The binder, a nanobody, covers a patch of dTDP-fucosamine acetyltransferase made of several strands, parts of two helices and the C-terminal tail. Every structure and binding outcome here is computed, and none has been measured.

Target: MKSVIVRPFENSDLADAAAALVDVHATDGYPVEGVDEPETWLRSADVIAAWVGEVDGAVVGHVAIMRPHGEDAVSLWMQQSGDKEDQIAVLARLFVVKSARKHAVGERLMQAAMSYAEEHGLRLVLDVMTKDIAAMRLYERLGWREIGQAPHHYGSGQSIDAVCYVAPSS

Starting nanobody: QVQLQESGGGLVQAGGSLRLSCAASGSISSPAIYTWYRQAPGKQREWVATMQFNGRKNYASSVEGRFTLSRDNAKNTVYLQMNSLKPEDTAVYYCNLEEKRRNYWGQGTQVTVSS

This is the structural model for those sequences.
């Protein structure tokens, strides 16, 4: 019997979440920046809150919401809504290992983050690469909507096509 | 179930005007936010203007001063008055209605501005 749990991230989860990230990179190439320093990639002073997904006690997924630092999705939403930057947070670092994707872990992670944002008066935005059709379908199923397109920048002047979304209002 | 219908598109010479309508049919049970986007062939979707529930209006810099939003609450309709049209305004214009936890899109209306 498989147990699926989504719960707040704890510091003790860092190593297991980093291992899951390495697995995701091996299967999907996410993150495009690479996984040379996976714990460093997951740890940031900008994280407001984060969650892990577990299947049978194993960490298989992660999501975070982050304070804005000039992301294109934030700028697009501020422009369109007139909201101030402190009313906005960025949903980021969503991943689920391939073997766990049949258990709706990604959807449950998104719902946890969305519930937190609602409780704290934050409007969530995100960007996603246009090649990630499954993620885009998930966001749209959860009521997110496209607000614009902007390249996702990485490395030394590298970029990839991305779409920006805003979470539904509450 | 809410359905949106855009109308008012067409062919117009540069410097001309058009008024687009976004009419919502069905039950709207909560405050609604209307947003106009546009997309030209081979280009990315572009935000044009937003009408907030409280009547606050925001415009993209490329259209500010030329485009004006208005609302008729009795008809559940938002209008986009487009003046001083330029060839670069040529696009399919889409209306989005955000109602609590739901987004609705219309089919789009073509605007073509000839020089």
């Amino acid at each position: 019997m498989k147990s699926v749990i989504v719960r707040p991230f704890e510091n003790s989860d860092l190593a297991d979440a980093a291992a899951a990230l390495v697995d995701v990179h091996a299967t999907d190439g996410y993150p495009v920046e690479g996984v040379d320093e996976p714990e460093t990639w997951l740890r940031s002073a900008d994280v407001i809150a984060a969650w892990v997904g577990e299947v049978d006690g194993a960490v298989v997924g992660h999501v975070a919401i982050m304070r804005p630092h000039g992301e294109d999705a934030v700028s697009l939403w501020m422009q369109q809504s007139g909201d101030k930057e402190d009313q906005i947070a960025v949903l980021a670092r969503l991943f689920v290992v391939k073997s766990a994707r049949k258990h709706a872990v990604g959807e449950r992670l998104m719902q946890a983050a969305m519930s937190y944002a609602e409780e704290h008066g934050l409007r969530l935005v995100l960007d996603v690469m246009t090649k990630d059709i499954a993620a885009m379908r998930l966001y749209e199923r959860l009521g997110w909507r496209e607000i614009g397109q902007a390249p996702h920048h990485y490395g030394s002047g590298q970029s990839i096509d991305a779409v920006c979304y805003v979470a539904p209002s509450s | 179930q809410v359905q949106l219908q855009e109308s008012g598109g067409g062919l117009v010479q540069a410097g001309g005007s058009l008024r687009l309508s976004c009419a919502a049919s069905g039950s709207i049970s909560s405050p609604a936010i209307y947003t106009w986007y546009r997309q030209a062939p081979g280009k990315q979707r572009e935000w044009v203007a937003t009408m907030q529930f409280n009547g606050r209006k925001n415009y993209a810099s490329s259209v500010e001063g030329r485009f004006t939003l208005s609302r008729d609450n009795a008809k559940n309709t938002v209008y986009l008055q487009m003046n001083s049209l330029k060839p670069e305004d040529t696009a399919v214009y889409y209306c989005n209605l955000e109602e609590k936890r739901r987004n609705y899109w219309g089919q789009g209306t073509q605007v073509t501005v000839s020089s």

Numbering runs sequentially along each chain, not by an antibody scheme. In the starting design, our first lead, CDR2 meets target Q80 and S81, CDR3 reaches target E118, R123, R145 and the tail, and the framework adds contacts alongside.

## Candidate 1

Swapping E to F at position 98 and K to G at 100 gives far worse predicted binding than the current lead. Binder E98 forms salt bridges with target R123 and R145, while binder K100 rests against target S170. No reliable pose emerges, but losing the acid between two arginines is a plausible cause.

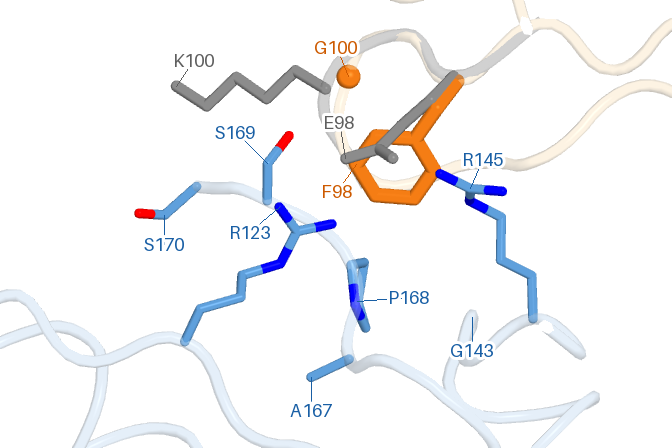
E98F and K100G overlaid on the earlier pose near target R123, R145 and S170, with old side chains gray, new ones orange and target residues blue. Each close-up shows one of several predicted models, with close polar atoms joined by dashes; the description keeps to bonds found in a majority of the models.

## Candidate 2

My prediction is that N to I at position 58, N to F at 96 and E to L at 98 greatly weaken binding. The original residues meet target Q80, R145 and R123. The replacements cannot be placed confidently, though none of their side chains could supply a hydrogen bond or salt bridge.

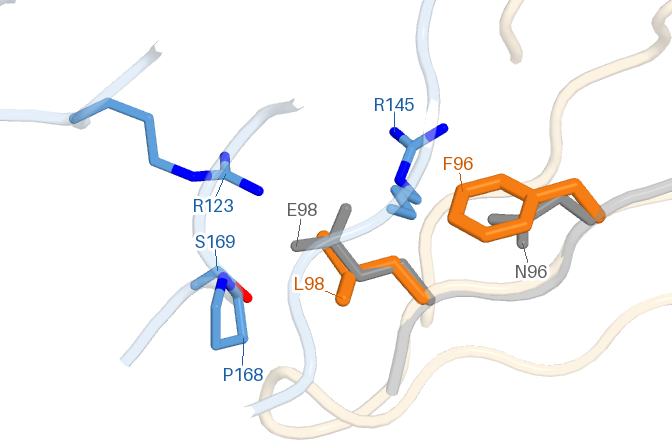
E98L and N96F overlaid on the earlier pose near target R123 and R145.

## Candidate 3

Given N to E at position 96 and R to I at 101, expected binding is much diminished. Binder N96 lies against target R145, and binder R101 pairs with target E118. Isoleucine cannot keep that salt bridge, but with the pose uncertain, either swap could be responsible.

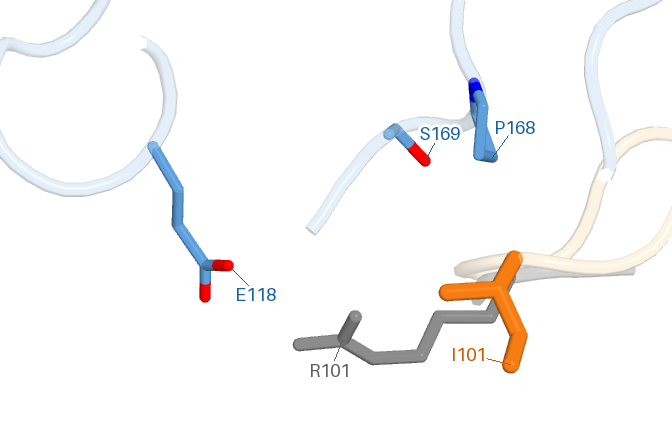
R101I overlaid on the earlier pose near target E118, P168 and S169.

## Candidate 4

The binder bearing P to N at position 31, F to P at 53 and N to F at 103 is predicted to stick far better, and becomes the current lead. Positions 31 and 53 make no steady target contact before or after. Binder N103 hydrogen-bonds to target R145 and the G143 backbone, whereas F103 spreads across target W144, R145, V166, A167 and P168. Burying this surface under a ring probably outweighs the lost polar contacts, including binder E98's salt bridge to target R145, although the swap is not tested alone.

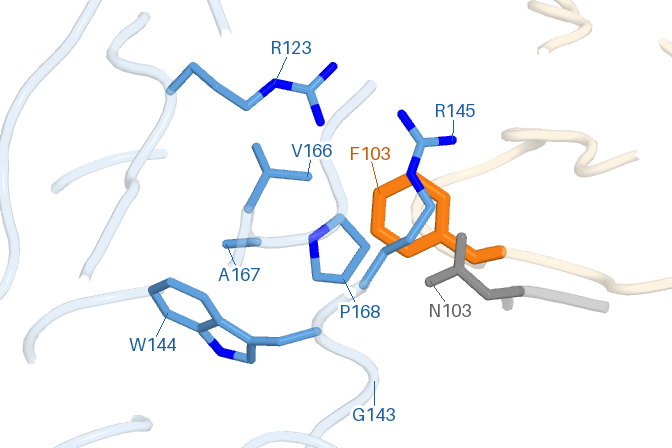
N103F among target W144, R145, V166, A167 and P168.

## Candidate 5

I expect N to R at position 96 and F to Q at 103 to weaken binding sharply. Glutamine gives up the ring, and arginine puts a positive charge where binder N96 hydrogen-bonds to target R145. Both could hurt, but there is no dependable pose to check.

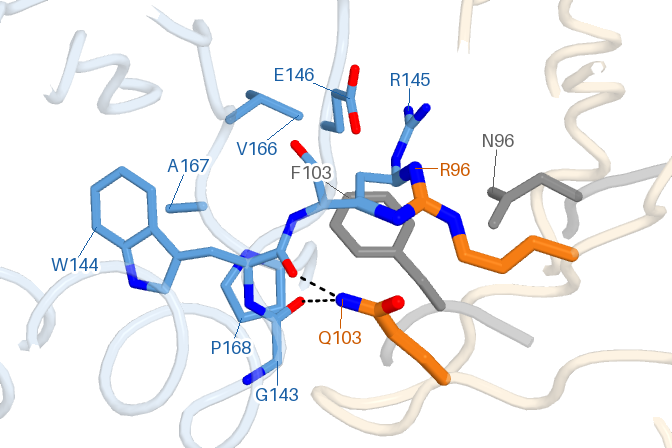
F103Q and N96R near target W144, R145 and V166.

## Candidate 6

With N to D at position 54 and N to M at 58, modelled binding improves, and both swaps carry forward. Position 54 has no steady contact either way. Binder N58 only grazes the target, while M58 settles against target S81 and G82, suggesting that a longer, flexible side chain suits this helix end.

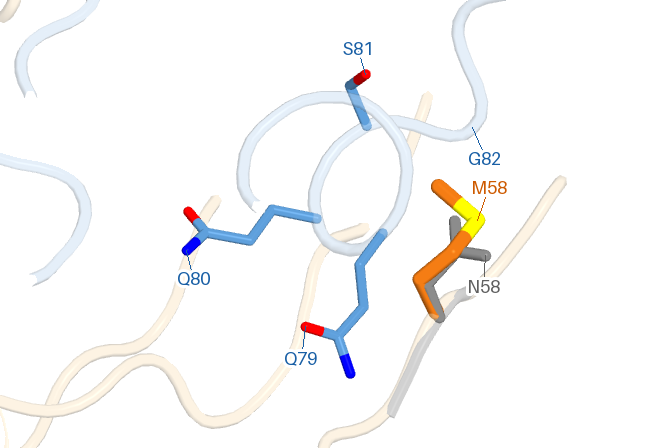
N58M beside target Q79, Q80, S81 and G82.

## Candidate 7

A binder with M to N at position 58, E to Y at 99 and F to N at 103 is predicted to hold far less well than the current lead. Position 99 still lacks a steady contact, and position 58 loses its packing. Binder N103 recovers its hydrogen bonds to target G143 and R145, apparently too little compensation for the packing given up.

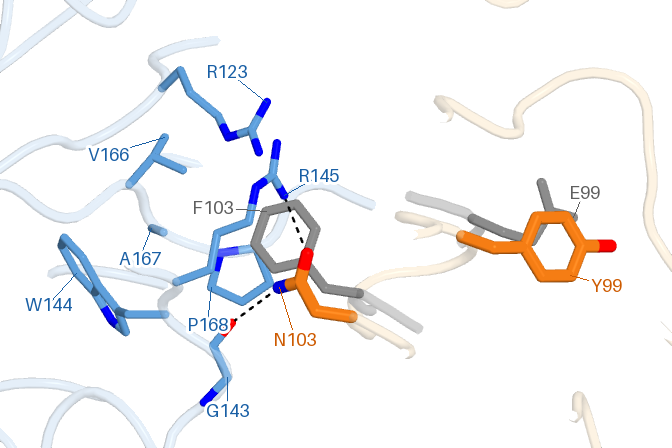
F103N and E99Y with target R123, G143 and R145.

## Candidate 8

My prediction is that E to Q at position 99 and R to W at 101 strengthen binding, so both join the current lead. Binder Q99 merely brushes target S169. Binder W101 gives up the salt bridge to target E118 but still lies against target E118, S169 and S170, adding P168 and a backbone hydrogen bond with S169. Broad coverage of the tail may matter more than charge pairing.

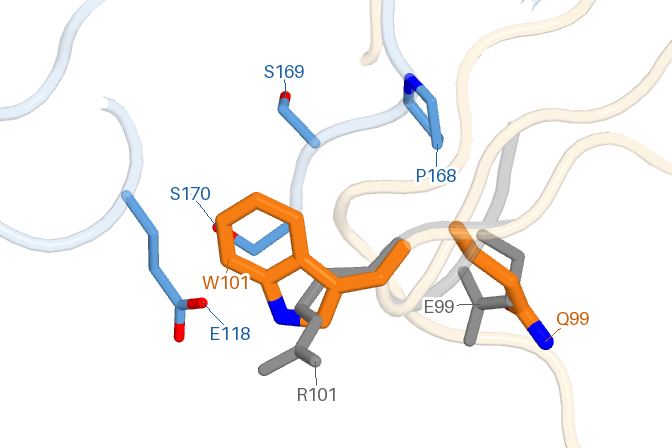
R101W and E99Q with target E118, P168, S169 and S170.

## Candidate 9

Given I to V at position 33, Q to F at 52 and F to W at 103, expected binding falls steeply. Binder I33 only skims target R123, but binder Q52 hydrogen-bonds to the target's S81 backbone. Phenylalanine cannot replace that bond, and tryptophan may be oversized at 103, though no trustworthy pose confirms either idea.

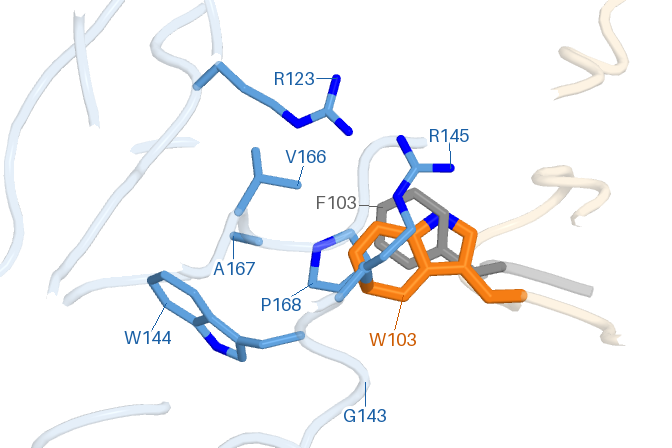
F103W near target W144, R145, V166 and P168.

## Candidate 10

The binder carrying I to F at position 33, R to F at 56 and K to N at 100 is modelled as sticking far worse. All three original residues hardly reach the target, and the candidate has no settled pose, so the contacts do not explain the loss.

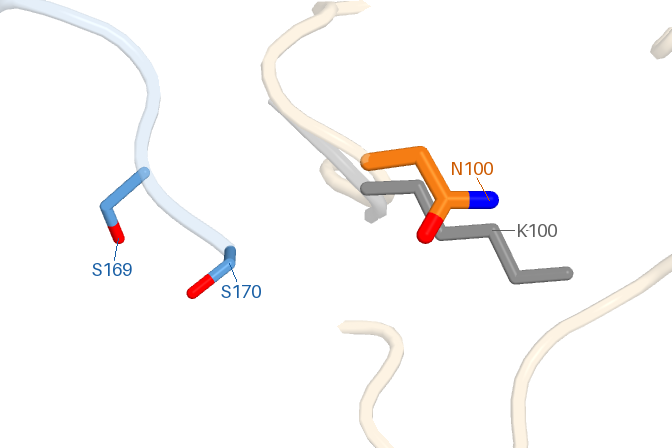
K100N beside target S169 and S170.

## Candidate 11

I expect T to E at position 35, T to S at 50 and R to N at 56 to weaken binding greatly. Binder T50 hydrogen-bonds to the target's Q80 backbone, while the other two make only glancing contact. Serine could in principle keep that bond, and without a reliable pose the cause stays open.

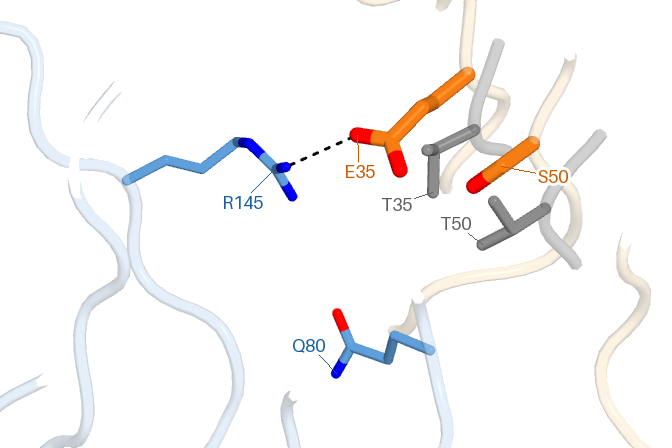
T35E and T50S with target Q80 and R145.

## Candidate 12

With N to W at position 96 and F to I at 103, computed binding is much reduced. Binder W96 still touches target R145 but loses the hydrogen bond, and binder I103 packs against that arginine alone. Framework Y37 and W105 also lose their packing there, suggesting that the whole cluster loosens.

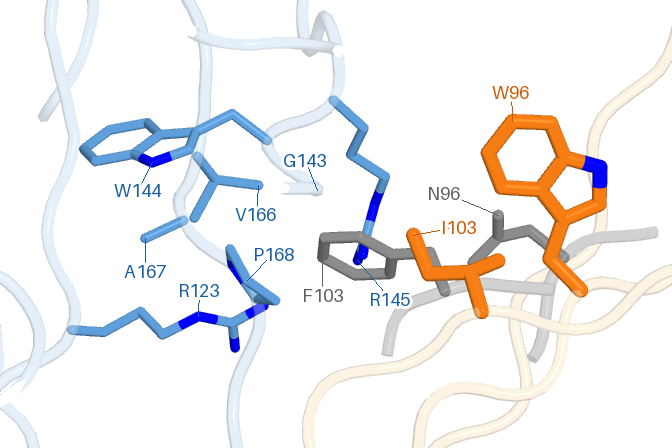
F103I and N96W around target R145, V166 and P168.

## Candidate 13

The binder bearing M to N at position 58 and W to R at 101 is predicted to stick worse than the current lead. A hydrogen bond to the target's Q80 backbone and the salt bridge to target E118 return, while packing against target Q80 to G82 and P168 goes. Across these two sites, packing seems the better trade.

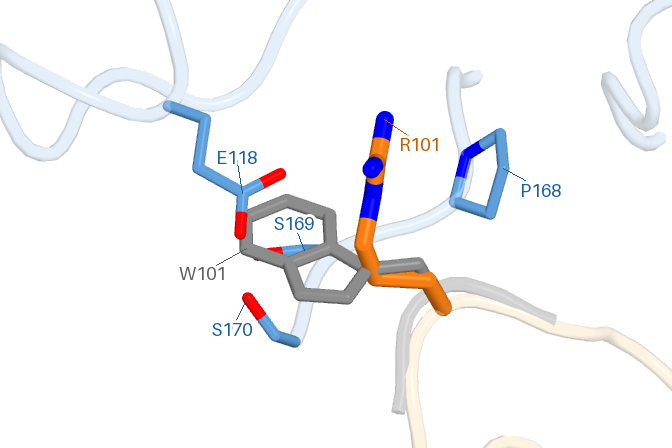
W101R with target E118, P168, S169 and S170.

## Candidate 14

My prediction is that N to S at position 31, M to N at 58 and F to L at 103 weaken binding severely. Binder N31 has no steady contact, so suspicion falls on replacing the two packing side chains, though the new pose is too uncertain to tell.

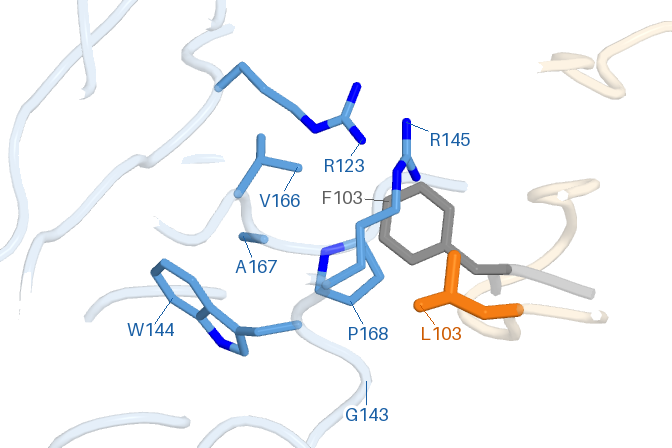
F103L near target W144, R145, V166 and P168.

## Candidate 15

Given T to Y at position 35, M to S at 58 and E to T at 98, expected binding is far poorer. No convincing pose emerges. Serine probably lacks methionine's reach, threonine cannot keep the salt bridge to target R123, and tyrosine might crowd target R145, which binder T35 just touches.

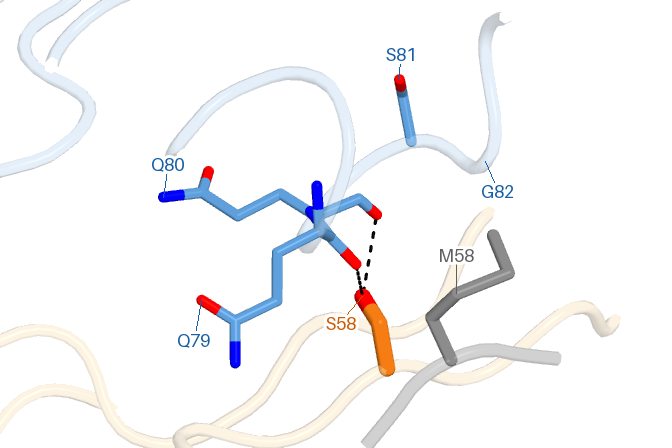
M58S beside target Q79, Q80, S81 and G82.

## Candidate 16

A binder with K to R at position 100 and F to I at 103 is predicted to hold far less well. Position 100 stays marginal, binder I103 scarcely meets the target, and binder N96 and W105 lose target R145. Binder E98 gains contacts, including a salt bridge to that arginine, which apparently cannot offset the missing ring.

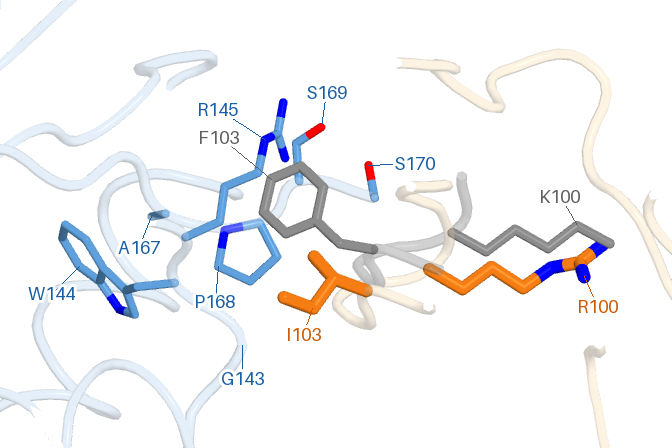
F103I and K100R with target W144, R145, S169 and S170.

## What this target wants

The best design is candidate 8, with a confidently modelled interface and far better predicted binding than the start. It carries P31N, F53P, N54D, N58M, E99Q, R101W and N103F.

Final nanobody: QVQLQESGGGLVQAGGSLRLSCAASGSISSNAIYTWYRQAPGKQREWVATMQPDGRKMYASSVEGRFTLSRDNAKNTVYLQMNSLKPEDTAVYYCNLEQKWRFYWGQGTQVTVSS

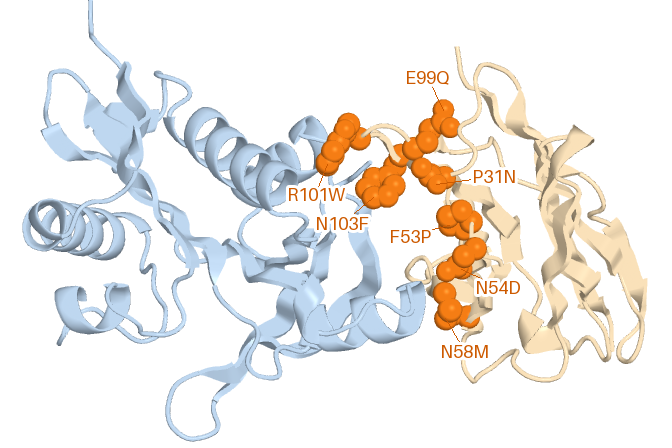
The final complex, with the target pale blue, the binder pale orange and side chains that differ from the start as orange spheres.

The predictions favor phenylalanine at binder position 103, covering target W144, R145 and V166 to P168. Every candidate that replaces it, whether with a polar, aliphatic or larger aromatic residue, fares far worse, though always alongside other swaps. They also favor tryptophan at 101 against the target's tail and methionine at 58 against the helix end.

Around that packing, the favored binder keeps its polar contacts: an acid at 98 for target R123, N96 and Y37 for target R145, T50 and Q52 for the target's Q80 and S81 backbone, and Q44 for target Q149. Framework W47 and W105 add aromatic packing. The predictions argue against trading the polar residues at 52, 96 and 98 for hydrophobic ones, or giving up broad packing merely to recover a hydrogen bond or salt bridge.